Client: What is the target, and where is the antibody meant to sit?

Consultant: It is a phage protein. The site is a mostly helical surface, edged by loops, where glutamates and lysines lie among isoleucines and phenylalanines. All structures and outcomes here are computed from predicted interfaces, not measured.

Client: Here is the target sequence: MISPIILSSINQNLKEIERNELLETNIESGDYGLALSESDVKDIINSRDNTLKGYGRIELDIKVTKQLIENIYTSQYTNVDNYLEAINDMQEIFYYLKNETDDKICDDEVIEILGEFYEKFSGNMDNVRGEADEFAKKFKFGEV

And here is the starting antibody Fv: VH: QITLKESGPTLVKPTQTLTLTCTVSGFQLGTVKVHWIRQPPGKALEWLGVITMADHKYYNAAFMSRLTITKDNSKNQVVLTMNNMDPVDTATYYCARTLYASDALGYWGQGTLVTVSS VL: DIQMTQSPSSLSASVGDRVTITCKASQDISDNVAWYQQKPGKAPKLLIYDASDLQTGVPDRFSGSGYGTDFTFTISSLQPEDIATYFCQQDHSYPYTFGQGTKLEIK

In silico complex, binder last:
Amino acid sequence: MISPIILSSINQNLKEIERNELLETNIESGDYGLALSESDVKDIINSRDNTLKGYGRIELDIKVTKQLIENIYTSQYTNVDNYLEAINDMQEIFYYLKNETDDKICDDEVIEILGEFYEKFSGNMDNVRGEADEFAKKFKFGEV
Amino acid sequence: QITLKESGPTLVKPTQTLTLTCTVSGFQLGTVKVHWIRQPPGKALEWLGVITMADHKYYNAAFMSRLTITKDNSKNQVVLTMNNMDPVDTATYYCARTLYASDALGYWGQGTLVTVSS
Amino acid sequence: DIQMTQSPSSLSASVGDRVTITCKASQDISDNVAWYQQKPGKAPKLLIYDASDLQTGVPDRFSGSGYGTDFTFTISSLQPEDIATYFCQQDHSYPYTFGQGTKLEIK
Repeated sequence: MISPIILSSINQNLKEIERNELLETNIESGDYGLALSESDVKDIINSRDNTLKGYGRIELDIKVTKQLIENIYTSQYTNVDNYLEAINDMQEIFYYLKNETDDKICDDEVIEILGEFYEKFSGNMDNVRGEADEFAKKFKFGEV
Repeated sequence: QITLKESGPTLVKPTQTLTLTCTVSGFQLGTVKVHWIRQPPGKALEWLGVITMADHKYYNAAFMSRLTITKDNSKNQVVLTMNNMDPVDTATYYCARTLYASDALGYWGQGTLVTVSS
Repeated sequence: DIQMTQSPSSLSASVGDRVTITCKASQDISDNVAWYQQKPGKAPKLLIYDASDLQTGVPDRFSGSGYGTDFTFTISSLQPEDIATYFCQQDHSYPYTFGQGTKLEIK
């Protein structure tokens, strides 16, 4: 039996790894004038964890979030005012699409789909959400 | 890393059936529409038809019932069949896919020249 | 079928010039126009979609505008690598149709 104290320590080590991986994105994003604070990274991880819990999903790493962040900071439509919001929204929409398409579309392709929506709608996340909903309907029902 | 590539015969005799295969990579055929377009030498592009995400098919009526488009998701292939070829059908044939957010043709194969002559 | 009438059929301009190509649809197609660049022996390359949206990886000197029947494609400052034929295309309804093209040359 693993004690509650040992389980808590293991969980803190996993969160530290995820936090450091997200902070590493600052190395490249800095070339675009964008950076995440430690508070921002904590918010991103908490937002992802809540989304995963809501869908009953388990992930062992933060790879998806890192890939989404890369698409966001390389975009001309991202600035210091919308960077954190765009990351949190894109995470939520990513798992929405995974859920609505019954995991039939691989992660890399969902990330590319969302990257294209982001560019088409000039970083307007309400429009990206709307387009994701339309895409999911077309995928599920085959109507178009 | 999105690619499309046309393959098939480059020389066909009049009246024969042309079969071209578009092999795709970097996306699933169920997420986009795939179109066939041709370009006769020195002339404008001509749209031939489309197979949709749900396998619905639409063809240019100018080619009447000579066209068939099918796809095999397991092989990542879209196949064009065109019956009763004529020298006027000599053209470069392309497959192209839509964007995710638009019906615009964002990705094209390199094309294959098909010559129809005796 | 929707006809796309493109003008001019050919154009010669100097590096740094502003280049404008127009396309007229035979009926209202909303913003359902795409613009392509095609170099000799190559497939068309999408530049602009939905009349004004820039495709990923396309330089921002390329732009498009219009709604309904009248559409404009612009290169704000012509570069040597822009030598090509340019096509408009409607994706409003099947069959999709293309303009006859504008051959762009540099003086």

How do they meet?

Consultant: Numbering runs sequentially along each chain, with antibody residues marked VH or VL. In CDR-H1, VH Gln28 and Thr31 hydrogen-bond to target Glu109. In CDR-H2, VH Met53 and Ala54 rest on target Lys138 and Gly142, respectively. In CDR-H3, VH Leu99, Tyr100 and Ala101 gather around target Glu116. VL Tyr49 lies against target Lys120, which forms a salt bridge with VL Asp50. Each step is compared with the parent sequence, meaning the best design so far.

Client: What does VH L99H do?

Consultant: Predicted binding is much weaker. The leucine lies against target Glu116, whereas the histidine variant has no reliable placement on the target. A rigid, polar ring may fit poorly where an aliphatic side chain meets the glutamate.

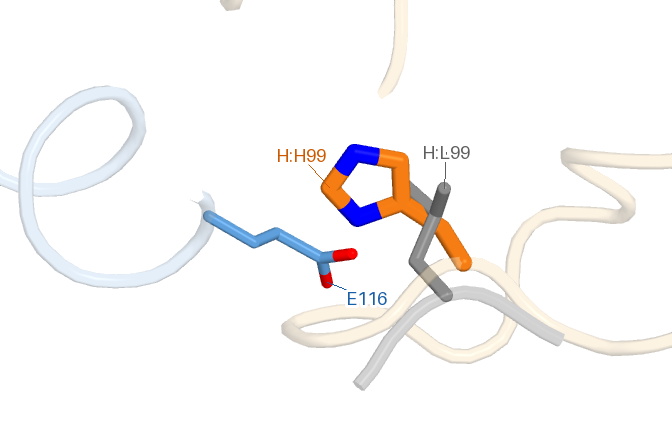
VH L99H is overlaid on the parent's pose near target Glu116, with the old side chain gray, the new one orange and the target blue. Here and below, any dashes link polar atoms that lie close in one sampled model; some don't hold up in repeat predictions, and the text doesn't count them.

Client: What about VH F27S + G30A + R97N?

Consultant: This variant is far less likely to bind, by the model. In the parent sequence, VH Phe27, Gly30 and Arg97 only graze target Glu109, Phe139 and Glu116, respectively, yet after the mutations no convincing complex emerges. Such light contacts explain little. The loops may lose internal support, but no single mutation can be blamed.

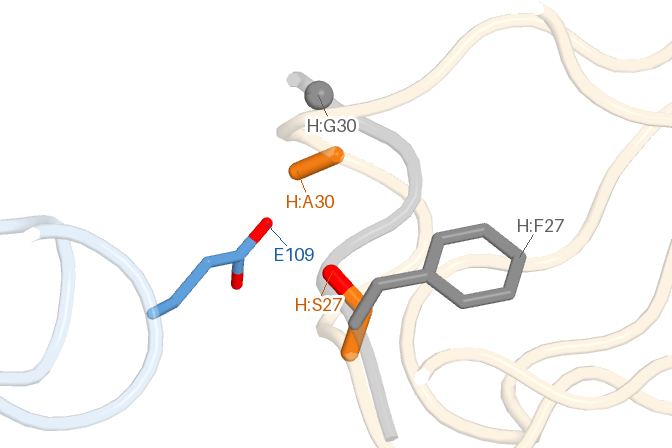
VH F27S + G30A are laid onto the parent's pose beside target Glu109.

Client: How does VH L99G compare with the parent sequence?

Consultant: Predicted affinity is lower. Glycine hardly reaches target Glu116, and VL Tyr49 and Asp50 both lose hold of target Lys120. New packing of VH Thr31 on target Phe139 and VH Tyr100 on target Glu112 apparently does not compensate. Glycine costs less than histidine, suggesting that a gap is easier to tolerate than an ill-fitting ring, but leucine beats both and stays.

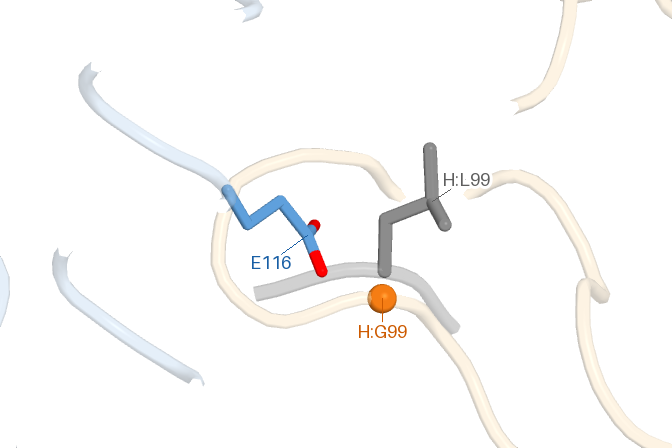
VH L99G is shown with target Glu116.

Client: And VH T31R?

Consultant: The predicted effect is strongly negative. Threonine nestles among target Ile105, Glu109 and Phe135 and hydrogen-bonds to that glutamate. With arginine, the model cannot settle on a binding arrangement. Although its charge complements the glutamate, it is probably too long for this space.

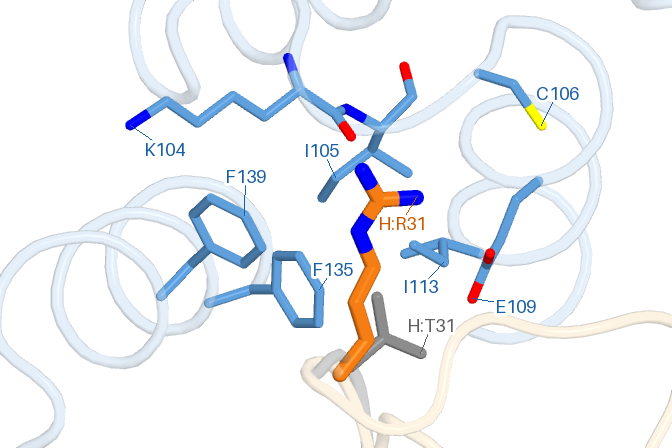
VH T31R is overlaid on the parent's pose among target residues including Ile105, Glu109, Phe135 and Phe139.

Client: What happens with VH F27W + VH R97K + VL Y49E?

Consultant: Together they are expected to reduce affinity sharply. VH Phe27 and Arg97 only brush target Glu109 and Glu116, while VL Tyr49 leans on target Lys120. The variant's contacts are too uncertain to describe. A glutamate could in principle pair with that lysine, but it gives up the aromatic surface, and the VH mutations may disturb loop shape. This step cannot separate those possibilities.

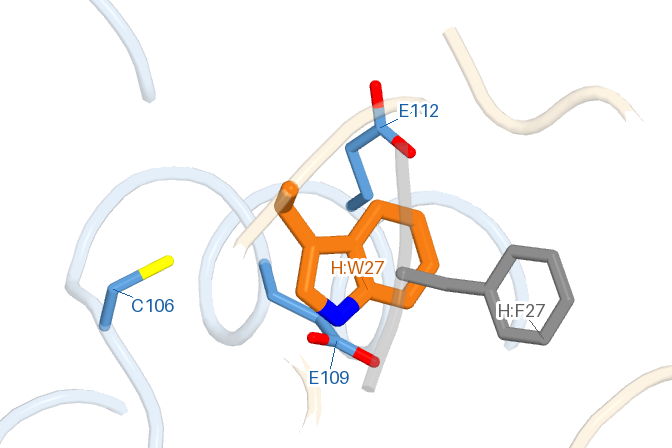
VH F27W is laid onto the parent's pose near target Cys106, Glu109 and Glu112.

Client: What is the prediction for VH A101Y?

Consultant: Binding is much less likely, by the model. Alanine fits against target Phe117, Lys120 and Glu131 while its backbone hydrogen-bonds to target Glu116. Tyrosine yields no dependable complex, plausibly because its ring prevents such a close approach.

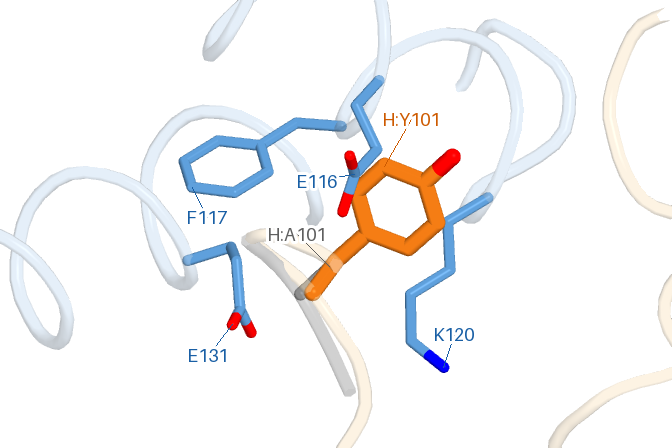
VH A101Y is overlaid on the parent's pose with target Glu116, Phe117, Lys120 and Glu131.

Client: How does VH M53V fare?

Consultant: It has far lower predicted affinity. Methionine lies along target Lys138, and with valine the antibody's position becomes uncertain. Both are hydrophobic, so shape is the likely issue: a long, flexible side chain can follow a lysine's hydrocarbon stem where a short, branched one may not.

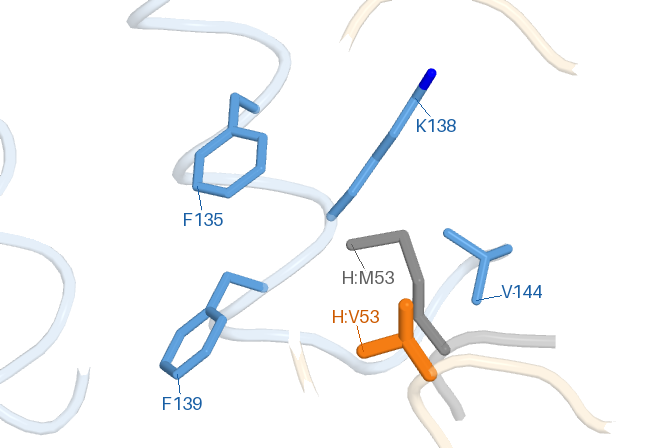
VH M53V is shown with target Phe135, Lys138, Phe139 and Val144.

Client: What about VH Y100F?

Consultant: Predicted binding is far weaker. Tyrosine spans target Glu109, Ile113, Glu116 and Phe117, with its hydroxyl bonded to target Glu109 and its backbone to target Glu116. Phenylalanine lacks only the hydroxyl, yet gives no trustworthy arrangement. That points to the hydroxyl's hydrogen bond as an important anchor.

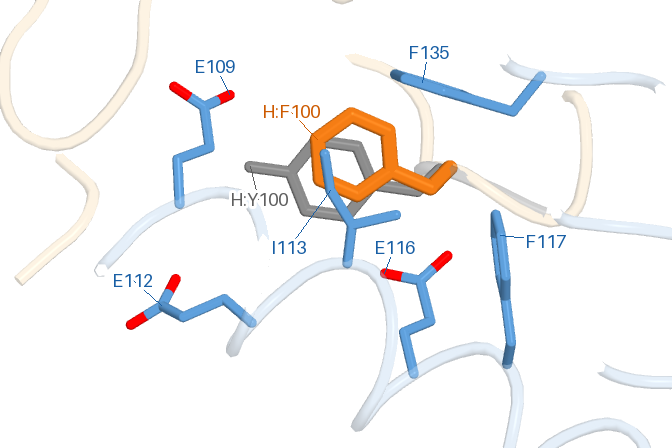
VH Y100F is laid onto the parent's pose among target residues including Glu109, Ile113, Glu116 and Phe117.

Client: And VH Y100E, at the same position?

Consultant: The predicted effect is large and negative, again without a well-defined complex. Glutamate removes both the ring and the hydrogen-bond donor, and its charge would probably repel target Glu109 and Glu116. The starting design remains the parent sequence.

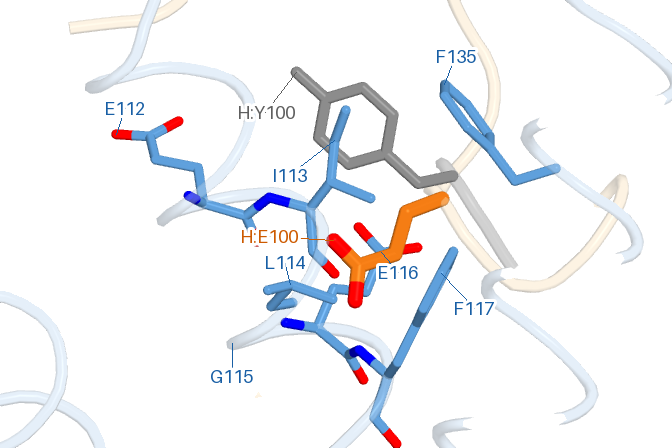
VH Y100E is overlaid on the parent's pose among target residues including Glu112, Ile113, Glu116 and Phe117.

Client: What does VH A54N do?

Consultant: It is expected to enhance affinity, and it enters the parent sequence. Asparagine rests on target Gly142, just as alanine does. Elsewhere, VH Thr31 gains packing on target Phe139, and VL Tyr49 loses its packing on target Lys120. Those shifts also occur with VH L99G, so they do not explain the gain. An amide may simply suit the exposed backbone of this target loop.

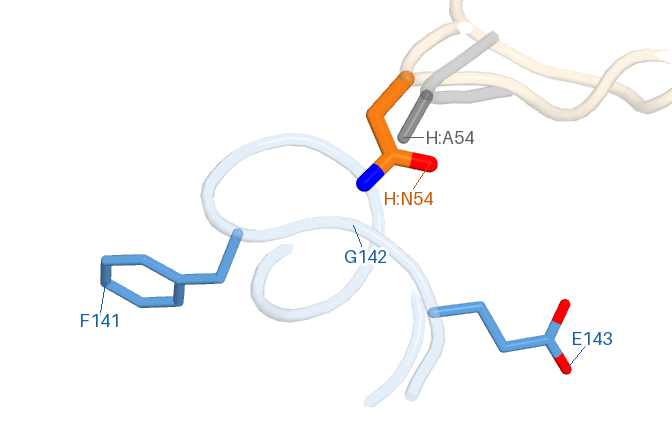
VH A54N is shown beside target Phe141, Gly142 and Glu143.

Client: How about VL D53Y?

Consultant: Predicted binding is stronger, so this mutation is carried forward with VH A54N. The aspartate in CDR-L2 scarcely meets target Lys120, whereas tyrosine lies against it. VL Tyr49 returns to that lysine too, and VH Gln28 picks up the hydrogen bond to the backbone of target Cys106 seen in the starting design. An aromatic face along the lysine seems more useful than an opposite charge that hardly reaches it.

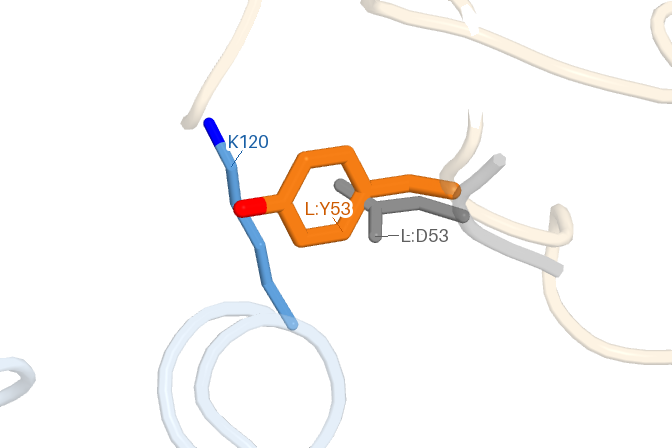
VL D53Y is shown with target Lys120.

Client: What happens with VH G30I?

Consultant: The variant is more likely to bind, by the model, and becomes the parent sequence. Glycine only skims target Phe139, while isoleucine presses against both that ring and target Lys104, probably filling vacant space with nonpolar surface. This position can therefore accept a side chain, which the combined step containing VH G30A could not reveal.

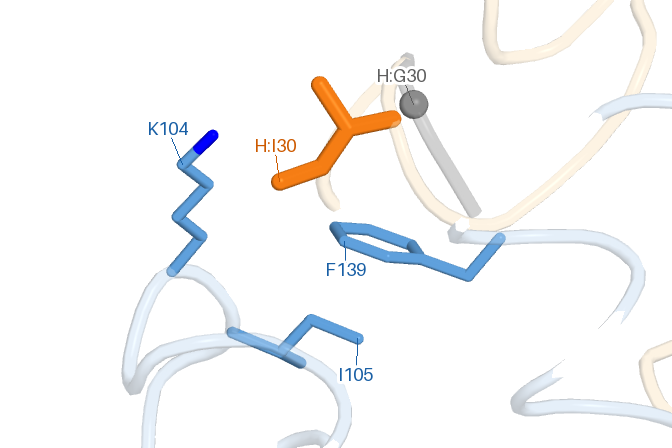
VH G30I is shown with target Lys104, Ile105 and Phe139.

Client: What about VH Q28S + K33N + H56E?

Consultant: The predicted effect is positive, and all three join the parent sequence. VH Ser28 gives up glutamine's hydrogen bonds to the backbone of target Lys104 and Cys106. At target Glu109, it keeps its backbone bond and trades packing for a side-chain hydrogen bond. VH Asn33 replaces lysine's packing and salt bridge at target Glu143 with a hydrogen bond. VH Glu56, like the histidine, makes only glancing contact with that glutamate. VH Met53 also gains packing on target Phe139. Shorter polar side chains may let the loops sit more comfortably, but the credit belongs to the set.

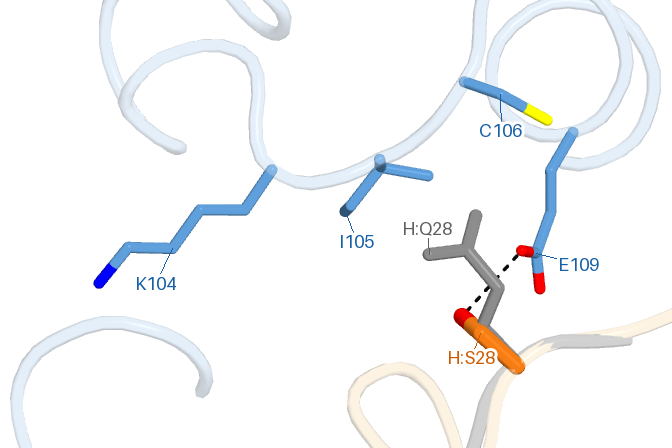
VH Q28S is shown with target Lys104, Ile105, Cys106 and Glu109.

Client: And VL H92D?

Consultant: Predicted affinity is essentially unchanged, so the parent sequence keeps histidine. Neither residue makes lasting contact with the target from this CDR-L3 position, which probably explains the indifference.

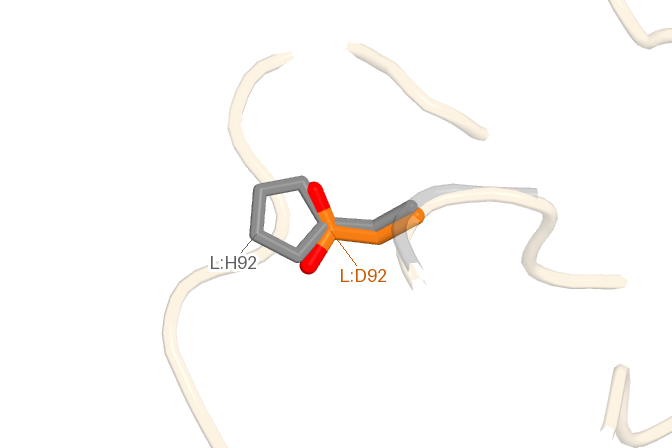
VL H92D is shown with no target residue close enough to draw.

Client: Which design is best overall?

Consultant: It carries VH Q28S + G30I + K33N + A54N + H56E together with VL D53Y. Its predicted binding is far stronger than the starting design's, and its interface is modelled with confidence.

Its sequence is: VH: QITLKESGPTLVKPTQTLTLTCTVSGFSLITVNVHWIRQPPGKALEWLGVITMNDEKYYNAAFMSRLTITKDNSKNQVVLTMNNMDPVDTATYYCARTLYASDALGYWGQGTLVTVSS VL: DIQMTQSPSSLSASVGDRVTITCKASQDISDNVAWYQQKPGKAPKLLIYDASYLQTGVPDRFSGSGYGTDFTFTISSLQPEDIATYFCQQDHSYPYTFGQGTKLEIK

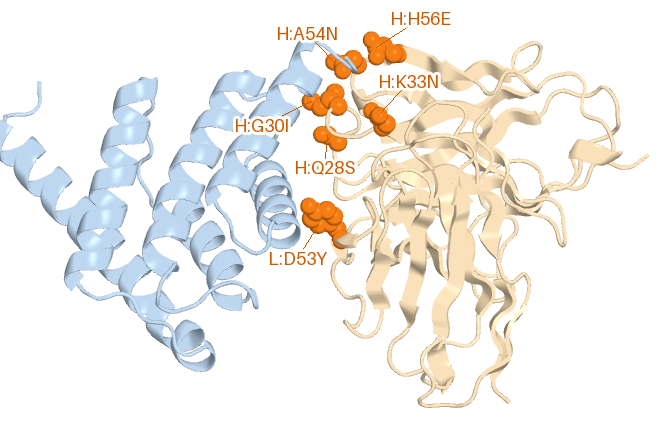
The whole final complex shows the target in pale blue and the antibody in pale orange, with side chains that differ from the start as orange spheres.

Client: So what does this target want from a binder?

Consultant: At the centre, the predictions favor hydrogen-bond donors around target Glu109, supplied by VH Ser28, Thr31 and Tyr100. They also favor a close fit at target Glu116, with aliphatic VH Leu99, small VH Ala101, and backbone hydrogen bonds from VH Tyr100 and Ala101.

Around that centre, they favor nonpolar or aromatic surface against lysines and phenylalanines: VH Ile30 at target Lys104 and Phe139, flexible VH Met53 at target Lys138 and Phe139, and VL Tyr49 and Tyr53 at target Lys120. In the best design, VL Asp50 and VH Asp103 form salt bridges with target Lys120 and Lys138, respectively, though neither is varied here. Neutral polar groups serve the edge, where VH Asn54 bonds to the backbone of target Phe139, and VH Asn33 and VL Tyr94 bond to target Glu143.

The predictions argue against bulky replacements at VH 31 or 101, histidine or glycine at VH 99, valine at VH 53, and losing the hydroxyl or introducing an acid at VH 100. Keeping VH Phe27 and Arg97 is also prudent, although that evidence comes only from combined mutations.